Substitutions in a nanobody designed against acylphosphatase

The starting design is a 119-residue nanobody with no well-defined position on its target, the enzyme acylphosphatase. All structures and binding effects described here come from computation, not experiment.

Target sequence: MQSKHIVVHGRVQGVFFRASAEDAAGRLGVGGWVRNREDGTVEMVVEGEDDAVEQMIAWAREGSSQAWVSGVDVTDTEPQGHRSFEQT

Starting nanobody: EVQLVESGGGLVQPGRSLTLSCAASGFTFDNAEMGWYRQAPGKQRELVAAIYRTIIFYADSVKGRFTISRDNAKNSIYLQMNSLRPEDTALYYCARDGYSYYGSARIYWGQGTQVTVSS

Backbone model:
């Protein structure tokens, strides 16, 4: 069980990144949230089983089909008990 | 209830133009991330163009030929398709990025409007 704060850089807004992240999180069984930031990045918190969280991070490095991910910042964060994954 | 209604599809010759329209209801339109997907027979649905605030995206295959626009007063988005090619033949869907109460991603889809480019 781990929780990660993730900031995704690149051409990641306006390409349905958030909806795709929600779909990936559902398939992997991770909780958390995703949002667009004013600086053009996509920010996520992802928590769940270690394997599932690592797979979600791997997903984020590719992003939605038309995203262009230039970088992903990952840091540890405290689990908040998220049982679902939501856009915020 | 979210509803997306596409119109403007049809049969056209290569090199011609069409304008697709999508009328939206059931949500706050102004800041919604919206776009056009298309699905050709036997292929996966692909994002063609999207608009989110001032950010506009086009797939490489349509850049310079297609233009997405939004009219907030009419709760509508449009896809102007110029210089149409046979490979643009597809069912075109209006799409909106949405929320889910139960952790599932939900893209809201219209019914689709057929565009056929054939000589």

Numbering runs sequentially along each chain, not by an antibody scheme. Every substitution is made in the nanobody, and each variant is compared with the parent sequence, the best design up to that point.

What does Phe57Tyr, which adds a hydroxyl to a CDR2 ring, do to binding?

Prediction: The modelled interaction gets weaker, and Phe57 stays. Neither design has a reliable placement on the target, so contacts cannot explain the difference.

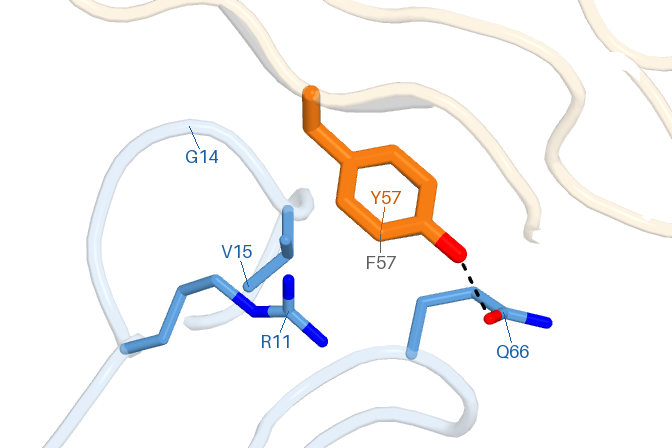
Phe57Tyr is shown with target Arg11, Gly14, Val15 and Gln66, with the old side chain gray, the new one orange and target residues blue. Each close-up shows one of several predicted models, with close polar atoms joined by dashes; some don't hold up in repeat predictions, and the text doesn't count them.

How does Asp97Arg, a charge reversal in CDR3, fare?

Prediction: It ranks worse and is dropped. The nanobody's position remains too uncertain to offer a structural reason.

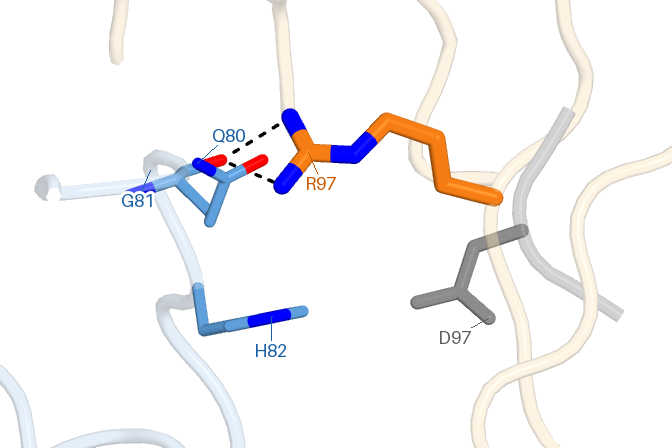
Asp97Arg is overlaid in the variant's pose beside target Gln80, Gly81 and His82.

What follows from Ala105Ile, which puts a branched hydrophobic side chain in CDR3?

Prediction: Computed affinity decreases, and the parent sequence stands. Again, there is no dependable interface to interpret.

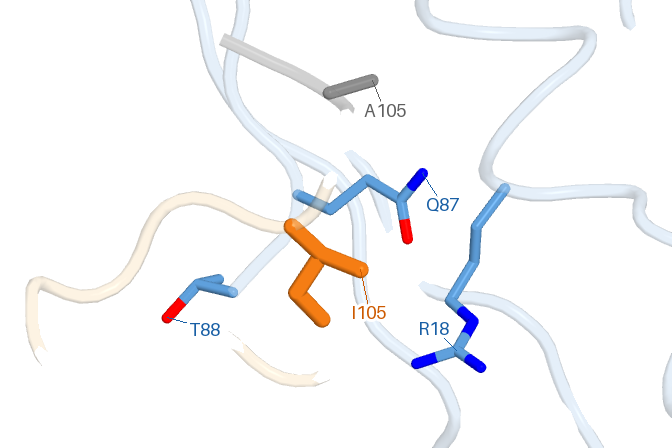
Ala105Ile is overlaid in the variant's pose beside target Arg18, Gln87 and Thr88.

What about an aromatic ring at that position, Ala105Tyr?

Prediction: This is also a predicted loss, so Ala105 remains. Both larger residues rank below alanine, but without a settled pose the cause is unknown.

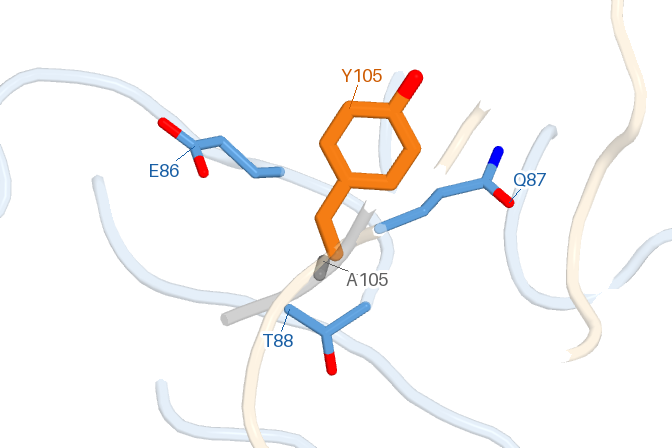
Ala105Tyr is overlaid in the variant's pose beside target Glu86, Gln87 and Thr88.

What happens when Tyr101Ser + Arg106Ser shortens two CDR3 side chains?

Prediction: Computed affinity increases greatly, and this variant becomes the parent sequence. The nanobody now adopts a well-defined pose. Its Ser106 lies against Ala19 and Glu22 of a target helix and hydrogen-bonds to target Asp23, while Ser101 makes no consistent contact. A small polar residue may let CDR3 approach the helix, although this pair alone cannot show which substitution matters.

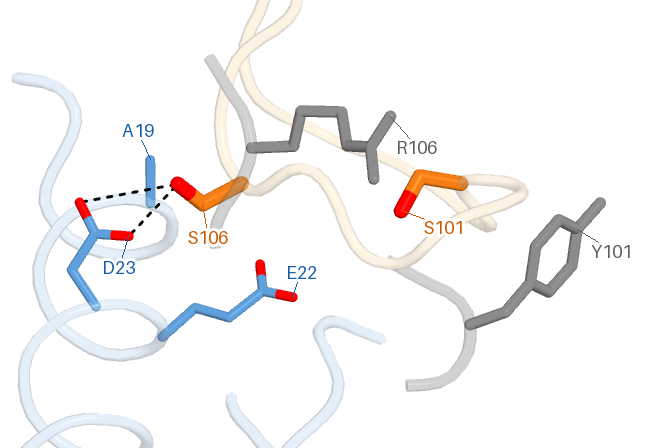
Tyr101Ser + Arg106Ser is shown with target Ala19, Glu22 and Asp23.

Does Arg96Lys, which preserves a positive charge in CDR3, make a difference?

Prediction: The modelled interaction gets stronger, and Lys96 is carried forward. Either side chain only grazes target Phe16. Nearby, nanobody Tyr99 gains contact with target Arg18, and nanobody Asp97 stops packing against target Ala19, suggesting an indirect effect through loop adjustment.

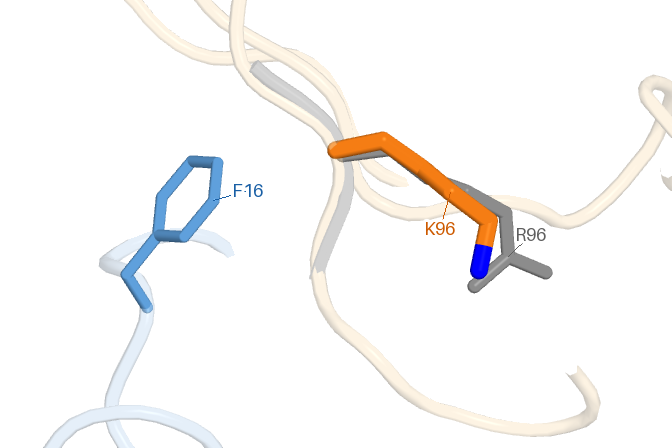
Arg96Lys is shown with target Phe16.

How does Asp97Gln, replacing a CDR3 acid with a longer, neutral amide, compare?

Prediction: It is computed to be unfavorable, so Asp97 stays. The aspartate rests on target Phe16, forms a salt bridge with Arg18 and hydrogen-bonds to the Ala19 backbone. Glutamine touches all three and bonds to target Gln87, as do nanobody Ser100 and Ser106, but both original polar links disappear, and nanobody Tyr99 loses packing. The new contacts apparently cannot replace a well-placed negative charge.

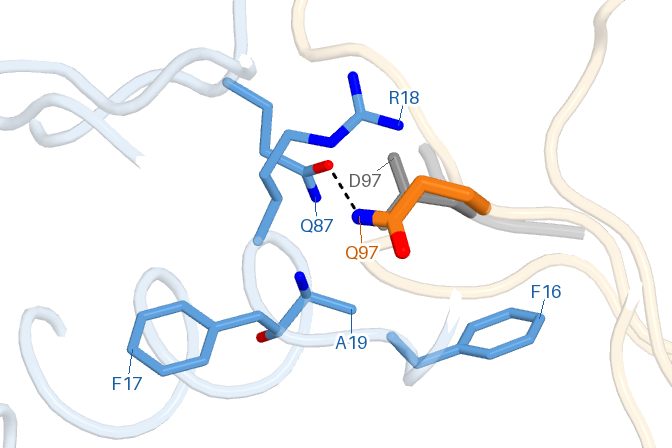
Asp97Gln is shown with target Phe16, Phe17, Arg18, Ala19 and Gln87.

What is the effect of reversing a CDR1 charge with Glu33Arg?

Prediction: A large predicted loss rules the variant out. Glu33 hydrogen-bonds to the backbone of target Gly14, Val15 and Phe16 and pairs with target Arg18, whereas the variant has no reliable pose. A carboxylate suits a loop presenting backbone NH groups. Arginine cannot accept such bonds and would probably repel Arg18.

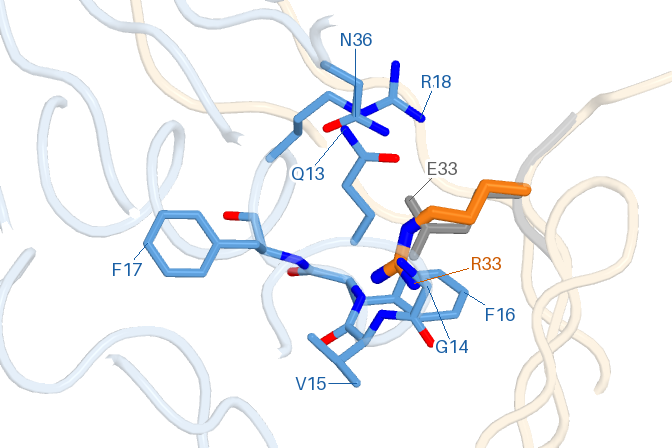
Glu33Arg is overlaid in the parent's pose beside target residues Gln13 to Arg18 and Asn36.

Where does Tyr52Gln, in CDR2, rank?

Prediction: It ranks far worse, and Tyr52 is retained. The tyrosine lies against target Gln13 and Asn36 and hydrogen-bonds to the latter. With glutamine, the nanobody's placement becomes uncertain, suggesting that a flexible amide cannot stand in for the broad ring and its hydroxyl.

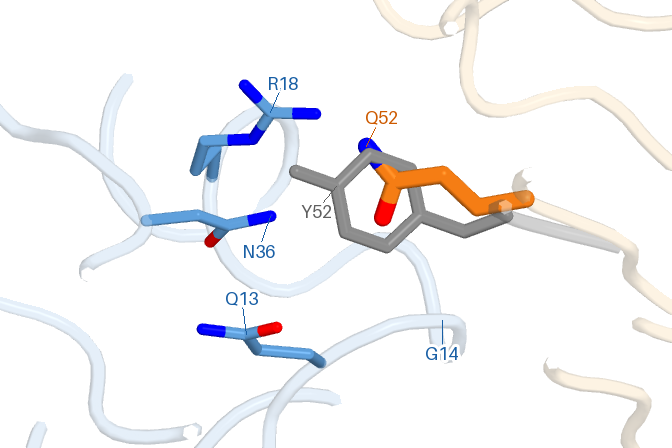
Tyr52Gln is overlaid in the parent's pose beside target Gln13, Gly14, Arg18 and Asn36.

What happens when Ser106Arg restores the original residue at this CDR3 position?

Prediction: The modelled interaction gets much weaker, so Ser106 stays. Arginine still touches target Glu22 but loses the Ala19 contact and the Asp23 hydrogen bond. Target Arg18 also loses its salt bridge to nanobody Asp97 and its packing with Tyr99. This reversal isolates a contribution from Ser106. Despite the acidic residues nearby, arginine seems too bulky to fit well.

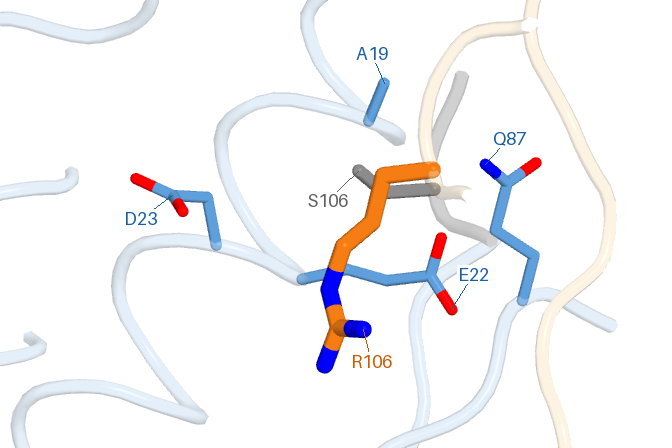
Ser106Arg is shown with target Ala19, Glu22, Asp23 and Gln87.

What comes of Phe29Ser, which removes a ring from CDR1?

Prediction: It brings a predicted gain and joins the parent sequence. Neither residue contacts the target consistently, yet the interface rearranges. The backbone of nanobody Asn31 now bonds to target Arg18, and those of Gly98 and Ser106 bond to target Gln87. Meanwhile, nanobody Glu33 loses its bond to target Gly14 and its salt bridge to Arg18, and nanobody Asp97 its bond to target Ala19. A change in CDR1 shape may underlie this exchange.

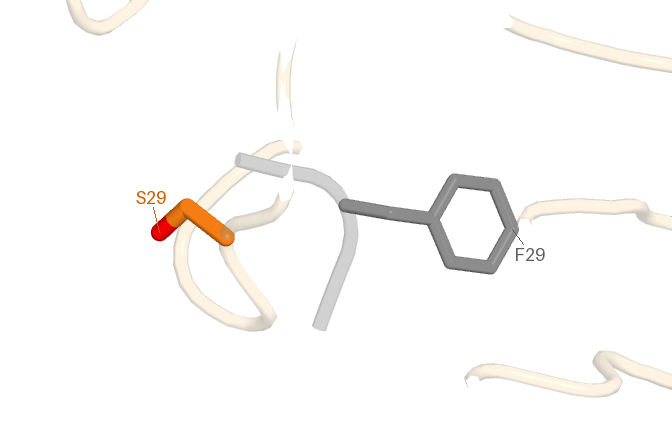
Phe29Ser is overlaid in the variant's pose, with no target residue close enough to draw.

How does Gly98Asp, adding an acidic side chain to CDR3, affect binding?

Prediction: Computed affinity decreases sharply, and Gly98 is kept. The glycine backbone hydrogen-bonds to target Gln87, which aspartate only brushes. Nanobody Ser106 also loses its Gln87 bond, though Asn31 gains one to target Arg18. Glycine may permit a loop conformation that aspartate disfavors.

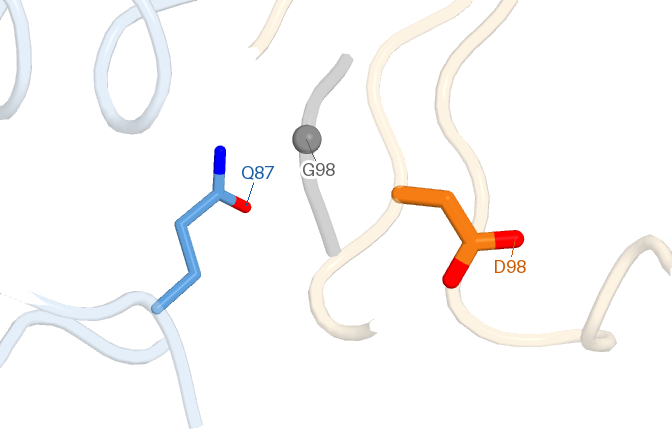
Gly98Asp is shown with target Gln87.

What results when Ser104Lys + Ser106Tyr enlarges two CDR3 residues?

Prediction: The pair is computed to be highly unfavorable and is discarded. In the parent sequence, Ser104 skims target Glu22, while Ser106 sits against Ala19 and Glu22 and bonds through its backbone to Gln87. The variant has no clear pose. Crowding by tyrosine is plausible, but lysine's share cannot be separated.

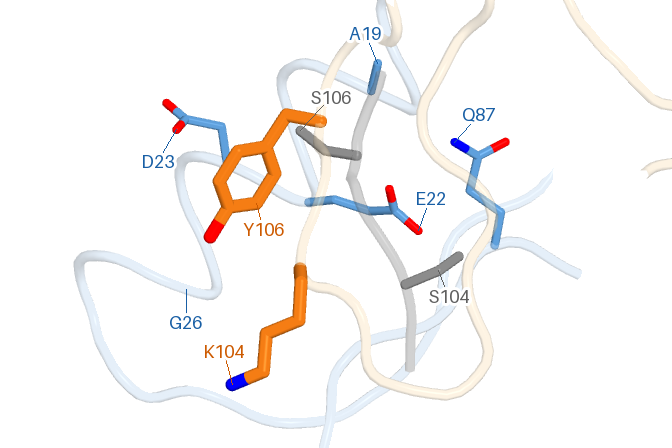
Ser104Lys + Ser106Tyr is shown with target Ala19, Glu22, Asp23, Gly26 and Gln87.

How does Gly35Pro, at the end of CDR1, fare?

Prediction: It ranks far below the parent sequence, which is retained. Gly35 makes only glancing contact with target Phe16, yet proline leaves the complex without a defined arrangement. Its restricted backbone and missing NH may distort the strand beside Phe16.

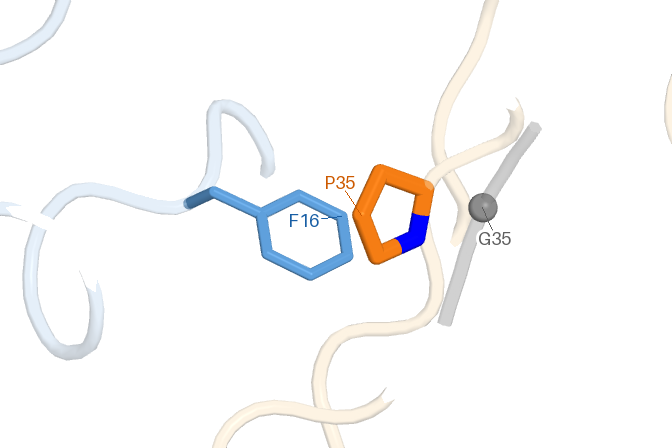
Gly35Pro is overlaid in the parent's pose beside target Phe16.

What does the CDR3 combination Ser104Asn + Ser106Gly do?

Prediction: The predicted loss is large, and both serines stay. Asn104, like serine, hardly reaches target Glu22. Gly106 makes only faint contact with target Ala19 and Glu22 and lacks the Gln87 bond. The backbone bonds from nanobody Asn31 and Gly98 vanish, while the earlier polar links of Glu33 and Asp97 return. Glycine may be too small or flexible here, though either substitution could contribute.

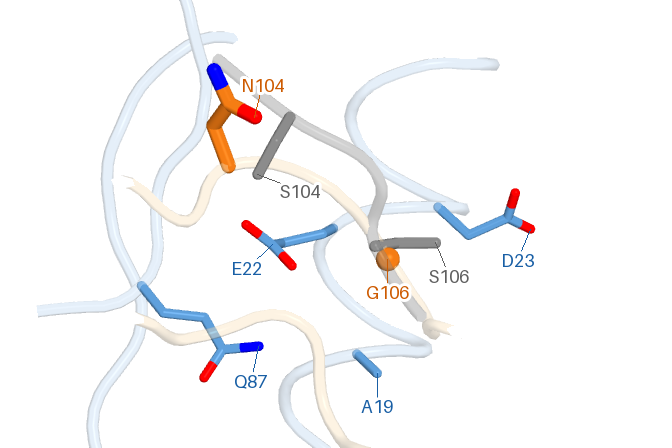
Ser104Asn + Ser106Gly is shown with target Ala19, Glu22, Asp23 and Gln87.

How does the interface respond to Arg53Asn + Phe57Gly in CDR2?

Prediction: The modelled interaction gets far weaker, and neither substitution is kept. Arg53 forms a salt bridge with target Glu38, whereas asparagine finds no steady partner. Phe57 covers target Arg11, Val15 and Gln66, whereas glycine merely grazes Gly14. Polar contacts in CDR1 and CDR3 also rearrange. The lost charge pair and lost ring packing are both plausible causes, and this variant cannot distinguish them.

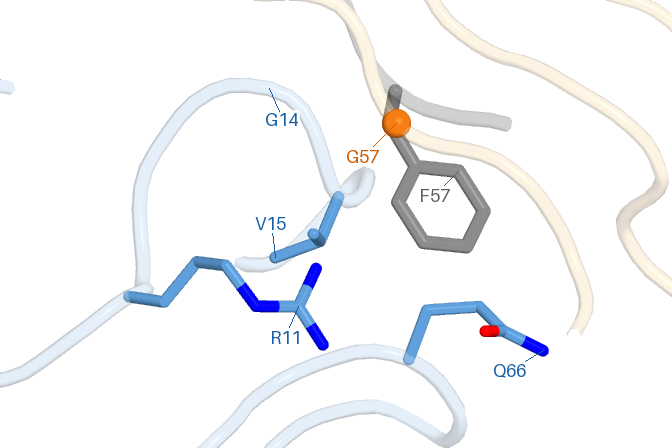
Phe57Gly is shown with target Arg11, Gly14, Val15 and Gln66.

What happens when Gly35Asn places an amide side chain in CDR1?

Prediction: Computed affinity decreases steeply, so Gly35 remains. Asparagine makes fuller contact with target Phe16 than glycine does, but the nanobody shifts. Its Leu47 loses target Val15 and Phe16, and its Phe57 loses Val15. Together with the proline result, this suggests that glycine leaves room for the target's ring.

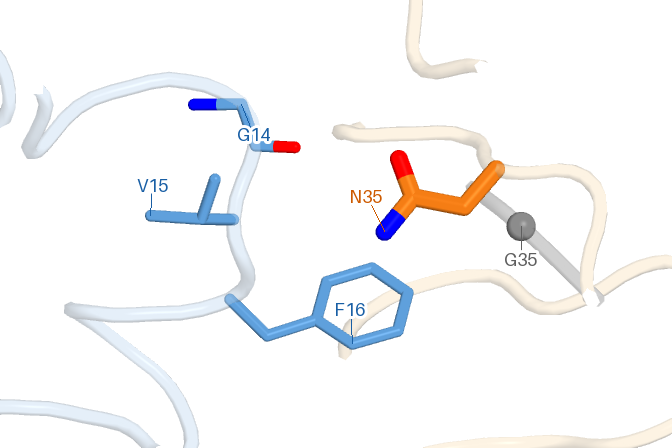
Gly35Asn is shown with target Gly14, Val15 and Phe16.

How does Ser106Met, with a flexible hydrophobic side chain in CDR3, compare?

Prediction: It ranks worse and is not adopted. Methionine touches target Glu22 and Asp23 but gives up serine's Ala19 contact and backbone bond to Gln87. Nanobody Gly98 also loses its Gln87 bond, although Glu33 regains one to target Gly14. As with arginine, the longer side chain probably disturbs how CDR3 sits.

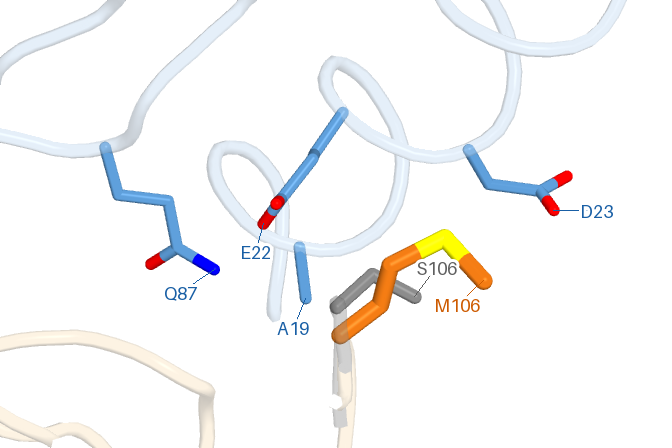
Ser106Met is shown with target Ala19, Glu22, Asp23 and Gln87.

The best design overall carries Phe29Ser + Arg96Lys + Tyr101Ser + Arg106Ser. It ranks far above the starting design, and its interface is modelled with confidence.

Final nanobody: EVQLVESGGGLVQPGRSLTLSCAASGFTSDNAEMGWYRQAPGKQRELVAAIYRTIIFYADSVKGRFTISRDNAKNSIYLQMNSLRPEDTALYYCAKDGYSSYGSASIYWGQGTQVTVSS

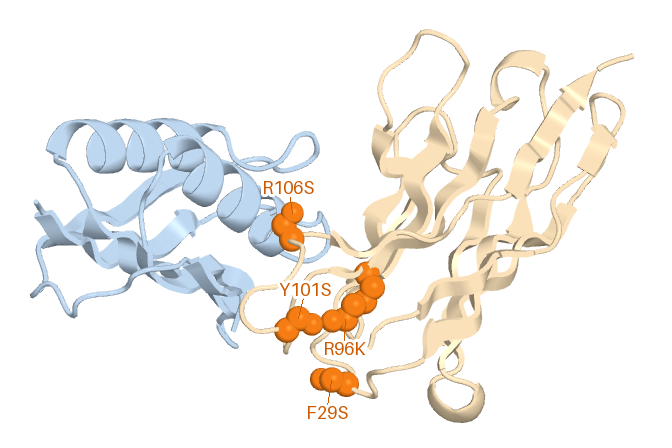
The final complex is shown with the target pale blue, the nanobody pale orange and the side chains that differ from the start as orange spheres.

The predictions favor a nanobody that surrounds target Phe16 with largely hydrophobic surface, supplied by Tyr37, Leu47, Ala50, Ala95 and Ile107, with Gly35 apparently leaving space for the ring. Two nanobody acids border this patch: Glu33 bonds to the backbone of target Val15 and Phe16, and Asp97 pairs with target Arg18. In CDR2, the favored design has aromatic Tyr52 against target Gln13 and Asn36, Phe57 against Arg11, Val15 and Gln66, and positive Arg53 opposite Glu38, although Arg53 is changed only together with Phe57.

In CDR3, the models prefer glycine at 98 and a small, polar serine at 106, which offer their backbones to target Gln87 while Ser106 fits against the helix. Nanobody Ser29 and Lys96 are also favored, probably for indirect reasons. The predictions argue against removing either acid, replacing the Tyr52 ring with an amide, adding side chains at 35 or 98, or placing a long residue at 106, even where such a change creates new contacts.